Designing a nanobody against the Bosea toxin RelE

A phenylalanine on a strand near the N-terminus is the only aromatic residue in the site considered here, on the addiction module toxin RelE from Bosea. Around it lie helices, strands and loops bearing both hydrophobic and charged side chains.

Target sequence: MGDVYKFKPFARYARKAGISDAMLCRAAQEIEAGRVDADLGGGVVKQRVARDGEGRSGGFRTIVLFRVGTSLFFIRGFARNERDNITAVELTLLKQASAVTLSLPPAAIQKAIAAGEIIEIDCGVRS

Starting nanobody: EVQLVESGGGLVQAGGSLRLSCVASGISISMNIMAWYRQPPGNERDWVATIFLTFTQYADSVKGRFTVSRDNAKNTLYLQMNSLEPEDTATYYCWDIDDDIWGQGTLVTVSS

Here is the predicted structure of the unmutated complex.
Amino acid sequence: MGDVYKFKPFARYARKAGISDAMLCRAAQEIEAGRVDADLGGGVVKQRVARDGEGRSGGFRTIVLFRVGTSLFFIRGFARNERDNITAVELTLLKQASAVTLSLPPAAIQKAIAAGEIIEIDCGVRS
Amino acid sequence: EVQLVESGGGLVQAGGSLRLSCVASGISISMNIMAWYRQPPGNERDWVATIFLTFTQYADSVKGRFTVSRDNAKNTLYLQMNSLEPEDTATYYCWDIDDDIWGQGTLVTVSS
């Protein structure tokens, strides 16, 4: 099973937006099951994350992640009313960063985790 | 408190160079999408350059003359401006796109 990570700026966003690691793990499971909301190419994905609760409307947040091999890296979120606010310039940069992330050896990822720039999300055991 | 502080602006003659700095405090910017914008006198803010990690994109009007870079050890974003033209006169702002935080700006005046 692939690892799940979040970038440090996304961790700040998620705290402010009330997006828990459990919600991110559910999004990861949906993507692994083939339910991808918007594949922007180059490993860049926009995905809706449902907020916990019984709400039937208005309970989603749109987020951006890298799909790198079997691993996922959560990168950016949107404000509640800021849907599809990725410019062509930003998308180009995100695709370039995704490609570099794909080429990183595990040691480089571990260094980023030790520095607090990337945070590993424990989504539990998947058999 | 998270802050971005620009510096390095000033008066320079056409053809000259300046290096702007944007020092971040209260956050690490190494993993942020960061940008430079400029506001010419009496005009709207215009995009100049964007950086994510080591990847950069530039407005057509500054390509080949301006270089955006980042020094993670100093938590600082730079804009190297070469071959300056009077049309580059503006207040320059750095923007932390991920946190939606702007600096207060630094004035660049390019004289003939």
């Amino acid at each position: 099973m692939g690892d799940v990570y979040k970038f440090k700026p996304f961790a700040r966003y998620a705290r402010k937006a009330g997006i828990s690691d459990a919600m991110l793990c559910r999004a990861a499971q949906e993507i692994e099951a083939g339910r991808v909301d918007a594949d922007l190419g180059g490993g860049v994905v926009k995905q809706r994350v449902a907020r916990d609760g019984e709400g039937r409307s208005g309970g989603f947040r749109t987020i951006v992640l890298f799909r790198v091999g079997t691993s996922l890296f959560f990168i950016r979120g949107f404000a509640r009313n800021e849907r599809d606010n990725i410019t062509a310039v930003e998308l180009t940069l995100l695709k370039q960063a995704s490609a570099v992330t794909l080429s990183l050896p595990p040691a480089a990822i571990q260094k980023a985790i030790a520095a607090g720039e990337i945070i590993e999300i424990d989504c539990g055991v998947r058999s | 408190e998270v802050q971005l502080v620009e510096s390095g602006g000033g008066l320079v003659q056409a053809g000259g160079s300046l290096r702007l700095s944007c020092v971040a405090s209260g956050i690490s910017i190494s993993m942020n999408i960061m940008a430079w914008y400029r506001q010419p006198p009496g005009n709207e803010r215009d995009w100049v350059a964007t950086i994510f990690l080591t990847f950069t994109q530039y407005a057509d009007s500054v390509k080949g003359r301006f270089t955006v870079s980042r020094d993670n050890a100093k938590n600082t974003l730079y804009l190297q401006m070469n071959s300056l033209e009077p049309e580059d006169t503006a207040t320059y702002y750095c923007w932390d796109i991920d946190d939606d935080i702007w600096g207060q700006g630094t004035l660049v005046t390019v004289s003939s």

All structures and binding outcomes below come from computation, not measurement. Residues are numbered sequentially along each chain, not by an antibody convention. Each candidate is built from the current lead and compared with it, beginning with the starting nanobody, for which no reliable bound position is predicted.

1. With M31Q+T50R+L53R, computed binding goes down. The swaps make CDR1 and CDR2 more polar and add positive charge. Neither this candidate nor the lead docks convincingly, so contacts cannot explain the difference.

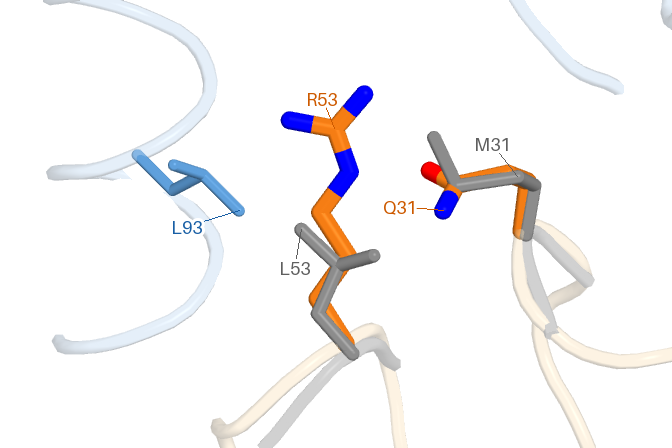
M31Q and L53R are shown with target Leu93, with old side chains in gray, new ones in orange and target residues in blue. In every panel, a dashed line is a polar contact in that particular model; the text follows the consensus of the predictions, so the two can differ.

2. N32E+Q57T+I97Q gives weaker predicted binding. It adds an acid to CDR1, shortens a polar side chain in CDR2 and replaces a CDR3 hydrocarbon with an amide. The binding mode remains undefined, leaving the cause unknown.

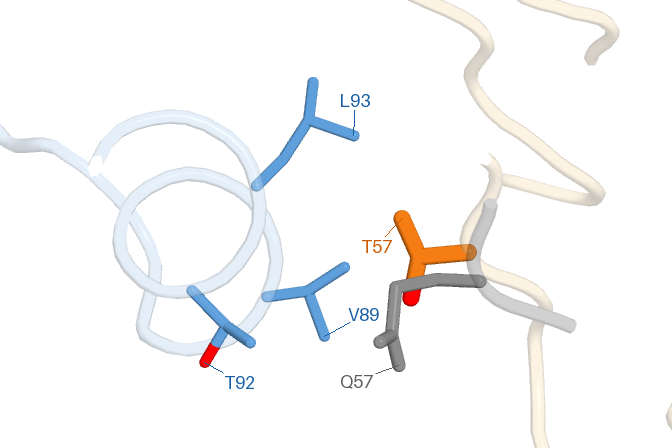
Q57T is shown with target Val89, Thr92 and Leu93.

3. Under S30L+T56H, the modelled interface deteriorates. Small hydroxyl residues in CDR1 and CDR2 give way to larger side chains, but the nanobody still finds no definite place on the target.

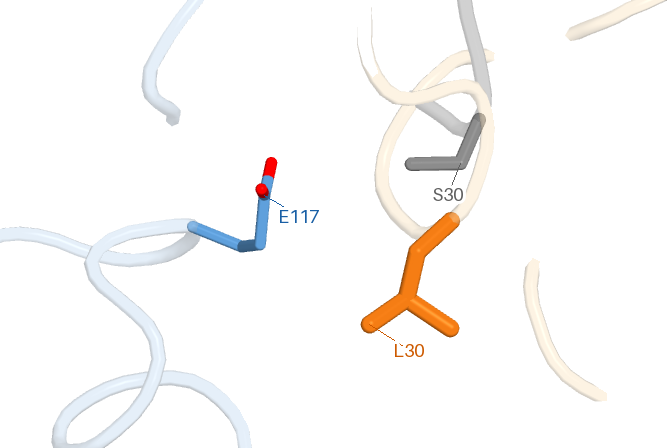
S30L is shown with target Glu117.

4. I27F+S30A+F55D sends computed binding down. CDR1 gains an aromatic ring and loses a hydroxyl, while CDR2 trades a ring for an acid. There are again no dependable contacts to interpret, and the starting design stays the lead.

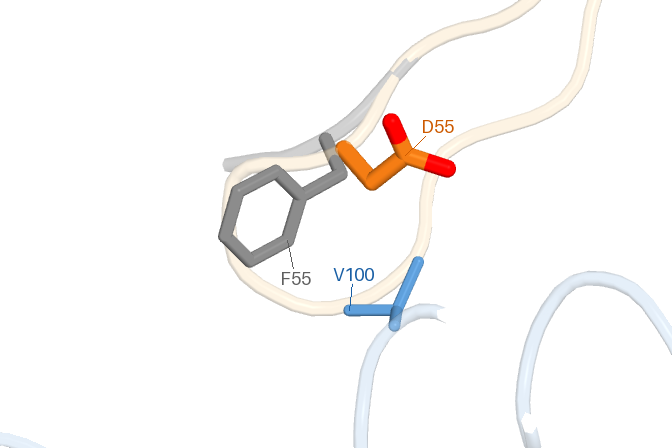
F55D is shown with target Val100.

5. With I33V+D98M, the modelled interface improves, and a well-defined complex appears. Val33 in CDR1 only grazes target Ala97, whereas Met98 in CDR3 lies against target Phe7, Pro9 and Ile75. A flexible, nonpolar methionine plausibly suits this patch better than an aspartate, which is costly to strip of water, although the swaps are not tested separately. Both are carried forward.

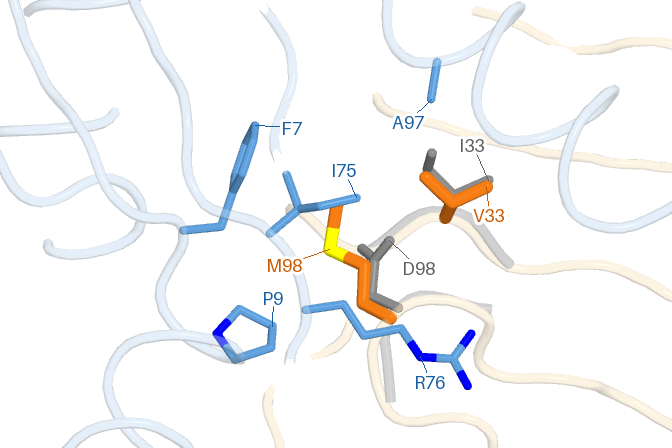
D98M and I33V are shown with target Phe7, Pro9, Ile75, Arg76 and Ala97.

6. G26W+I27Q+I97Q makes predicted binding much weaker. In the lead's CDR1, Gly26 brushes target Arg12 and Ile27 rests against it. Ile97 in CDR3 covers target Leu93 and Leu94, and its backbone hydrogen-bonds to target Arg76. The candidate no longer docks reliably, perhaps because amides replace hydrophobic side chains, though the bulk of Trp26 could also contribute.

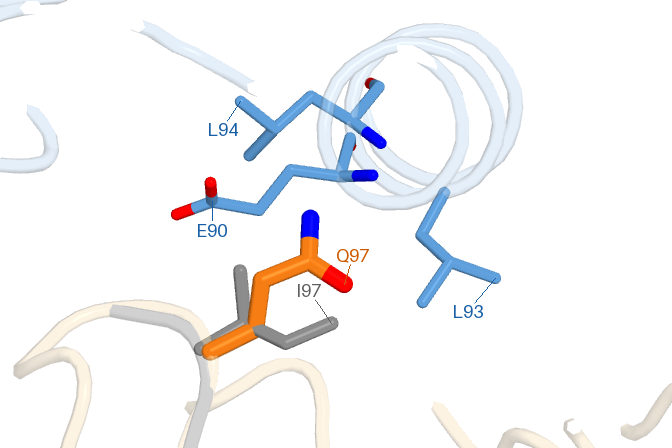
I97Q is shown with target Glu90, Leu93 and Leu94.

7. For I97L alone, computed binding goes up. Leu97 keeps the contact with target Leu93 and Leu94 but gives up the backbone hydrogen bond to Arg76, while binder Asp99 comes to rest on target Pro9. Leucine branches farther from the backbone than isoleucine, which may let CDR3 settle more comfortably. This candidate becomes the current lead.

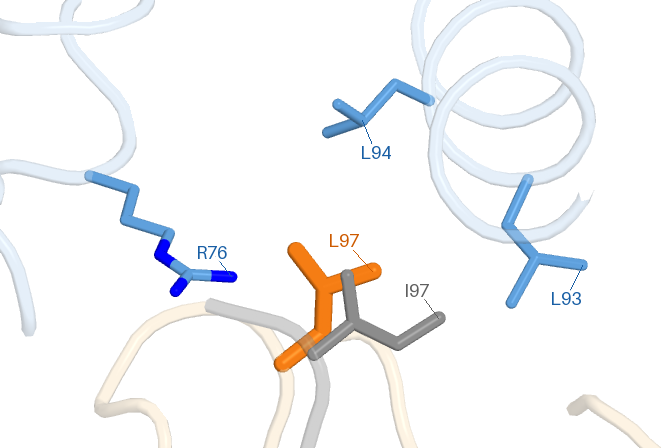
I97L is shown with target Arg76, Leu93 and Leu94.

8. The modelled interface deteriorates sharply with S30T+L97D, and the defined binding mode disappears. Ser30 in CDR1 had only skimmed target Glu117, and threonine is a modest change. Asp97 is the likelier cause, since it puts a charge where leucine met the target's Leu93 and Leu94.

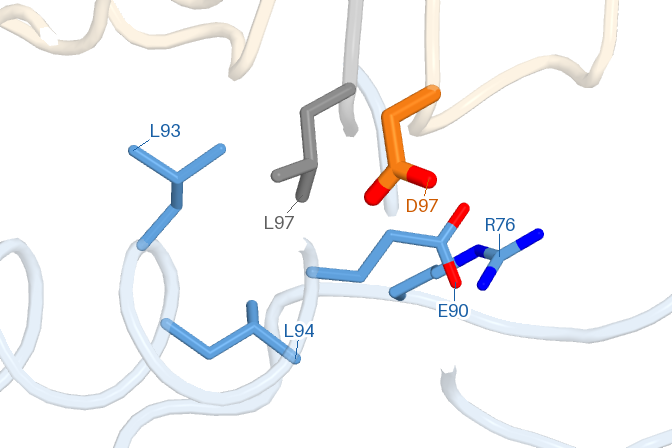
L97D is shown with target Arg76, Glu90, Leu93 and Leu94.

9. Q57K+L97W+M98D drives computed binding far down. Lys57 in CDR2 loses glutamine's faint touch on target Gln96. Trp97 spreads across target Ile75, Arg76, Glu90 and Leu94 and regains the backbone hydrogen bond, but leaves Leu93. Asp98 loses methionine's contact with target Phe7 and only skims Pro9, Ile75 and Arg76. Binder Ser28, Leu53 and Asp99 also lose contacts. Returning a charge to the hydrophobic patch probably accounts for part of the decline.

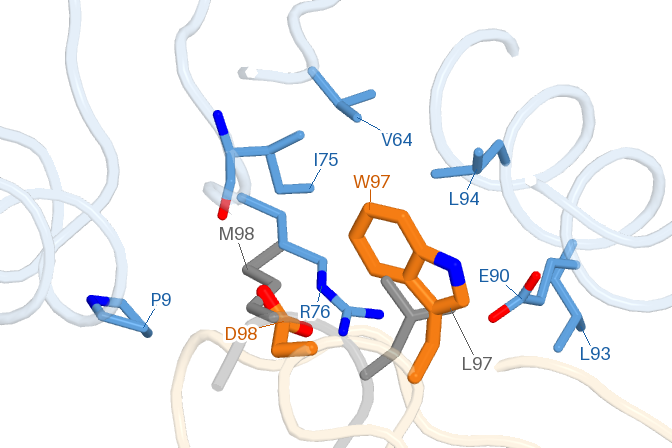
L97W and M98D are shown with target Pro9, Ile75, Arg76, Glu90, Leu93 and Leu94.

10. Predicted binding is much weaker with F52G. The lead's Phe52, in CDR2, bridges target Phe7 on a strand and Ala97 and Val100 on a helix. Glycine removes the side chain and loosens the backbone, and no trustworthy complex remains. Because this swap stands alone, it marks Phe52 as a likely anchor.

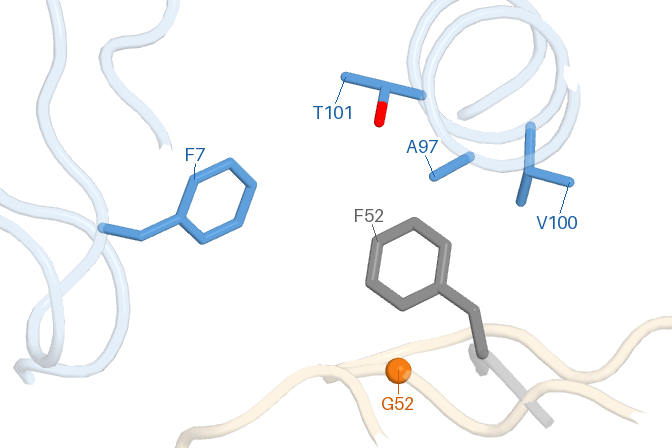
F52G is shown with target Phe7, Ala97, Val100 and Thr101.

11. With F52A+D99Y, the modelled interface deteriorates greatly. Ala52 meets target Gln96 instead of Phe7, Ala97 and Val100. Tyr99 in CDR3 keeps the contact with target Pro9 but cannot form aspartate's salt bridge to Arg12, and framework Trp47 slips off target Leu93. Either swap may contribute, though a methyl group seems too small to replace the ring.

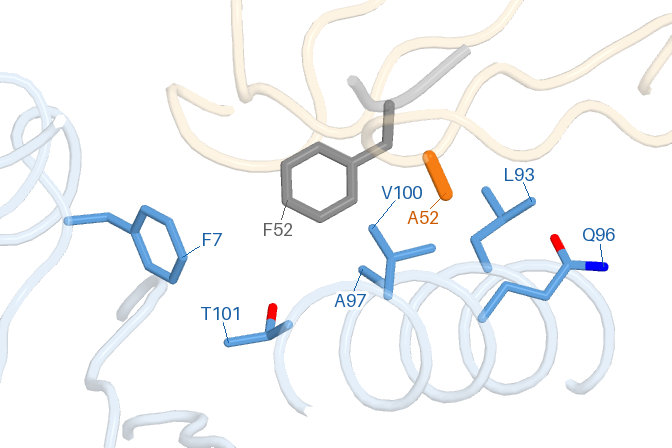
F52A is shown with target Phe7, Leu93, Gln96, Ala97 and Val100.

12. Computed binding goes down steeply for S28K+N32W+F55W. In CDR1, Lys28 forfeits serine's hydrogen bond to target Glu117 and merely brushes Lys8, while Trp32 presses on Pro9, which asparagine hardly reached. In CDR2, Trp55 meets target Gln96 and Val100, just as phenylalanine did. Binder Asp99 loses Pro9, suggesting that Trp32 crowds it out.

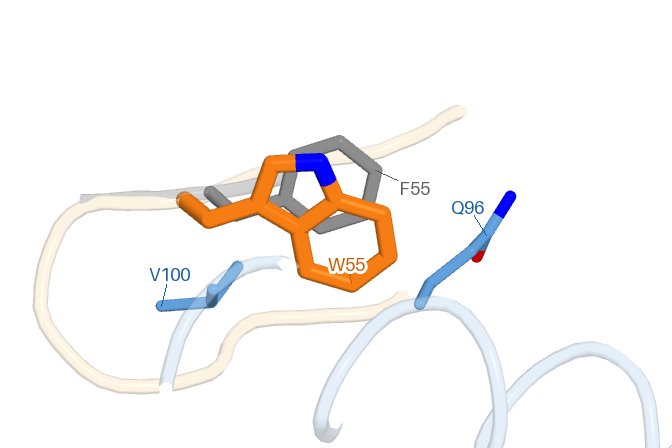
F55W is shown with target Gln96 and Val100.

13. I27R+L97Q leaves predicted binding far weaker, with no settled complex. Arg27 brings positive charge to a position that lightly touched target Arg12, and Gln97 puts a polar group where leucine met target Leu93 and Leu94. Both are plausible penalties, and they cannot be separated here.

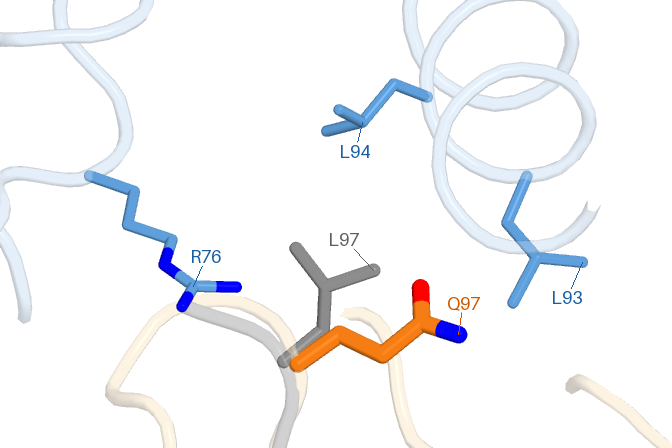
L97Q is shown with target Arg76, Leu93 and Leu94.

14. Under S28N+F52W, the modelled interface deteriorates severely. Asn28 has no lasting partner to replace target Glu117. Trp52 keeps target Phe7 and Val100 but exchanges Ala97 for Thr101 and Leu104. Binder Ala35 and Tyr37 gain contacts with target Leu93 and Val89, respectively, while binder Met31, Trp47 and Leu53 lose packing. The larger ring may force the nanobody to sit differently.

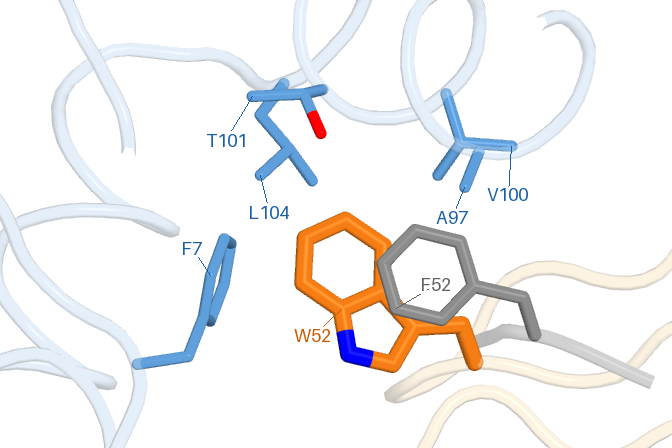
F52W is shown with target Phe7, Ala97, Val100, Thr101 and Leu104.

15. N32F by itself takes computed binding a long way down. Phe32 lies more fully against target Pro9 than asparagine did, but CDR3 loses packing between Met98 and target Phe7, Asp99 and Pro9, and Asp100 and Arg76. As with Trp32, a ring here appears to gain its own contact at the neighboring loop's expense.

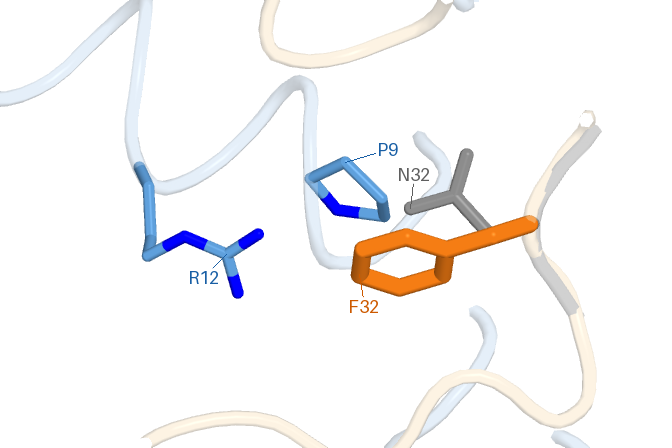
N32F is shown with target Pro9 and Arg12.

16. Predicted binding is stronger with S28K+F55V+Q57H. Lys28 retains only a glancing contact with target Glu117 in place of the hydrogen bond. Val55 holds target Val100 but releases Gln96, against which His57 now rests more fully than glutamine did. The CDR2 pair may share this helical surface better, though no swap can be credited individually. All three enter the current lead.

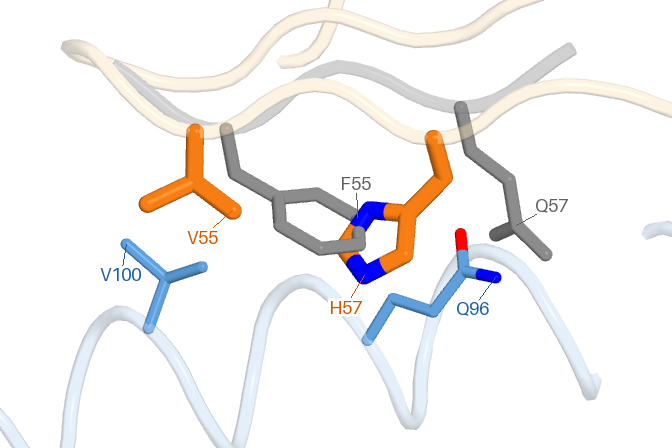
F55V and Q57H are shown with target Gln96 and Val100.

17. With V33M+V55F+L97W, computed binding goes down heavily. Met33 reaches target Glu90 and Leu94, where valine only grazed Ala97, and Phe55 adds target Gln96 and Ala97 to Val100. Trp97 keeps target Leu94 and also packs against and hydrogen-bonds to Arg76 and Glu90. However, the nanobody shifts: its Phe52 and Leu53 leave target Val100 for residues earlier in the helix, and Trp47 loses Leu93. The combined bulk seems to displace a better arrangement.

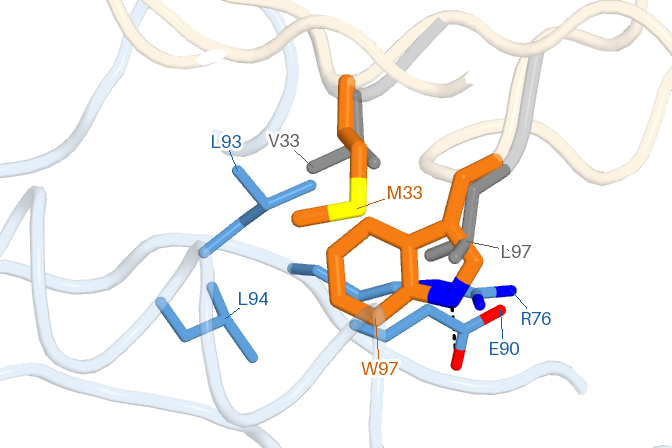
L97W and V33M are shown with target Arg76, Glu90, Leu93 and Leu94.

The best design is candidate 16, which carries S28K+I33V+F55V+Q57H+I97L+D98M. Its interface is confidently modelled, and its predicted binding is much stronger than that of the starting nanobody.

Final sequence: EVQLVESGGGLVQAGGSLRLSCVASGIKISMNVMAWYRQPPGNERDWVATIFLTVTHYADSVKGRFTVSRDNAKNTLYLQMNSLEPEDTATYYCWDLMDDIWGQGTLVTVSS

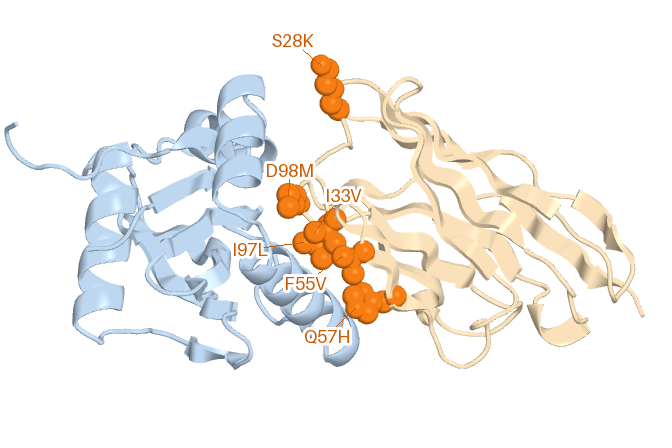
The final complex is shown with the target in pale blue, the binder in pale orange and side chains that differ from the start as orange spheres.

Against this target, the predictions favor hydrophobic side chains of closely matched size. Binder position 52 is best served by phenylalanine, spanning target Phe7, Ala97 and Val100. Position 97 favors leucine against target Leu94, and position 98 a flexible nonpolar residue such as methionine against Phe7, Pro9 and Ile75. In CDR2, Leu53 covers target Val100 and Leu104, while compact Val55 and ring-bearing His57 work together on Val100 and Gln96.

Other contacts support the final model without having been tested individually. Binder Trp47 and Trp95 meet target Val89, Glu90 and Leu93 between them, Met31 lies against Glu117 and Ile118, and Asp99 rests on Pro9. Binder Asp100 forms a salt bridge with target Arg76, though it also sits near the like charge of Glu82.

The predictions argue most directly against removing the ring at binder position 52 or adding one at 32. From combined swaps, they also disfavor polar residues at 97, aspartate at 98, and tryptophan at 52 or 97. Extra bulk is best avoided wherever it dislodges the contacts already holding the nanobody in place.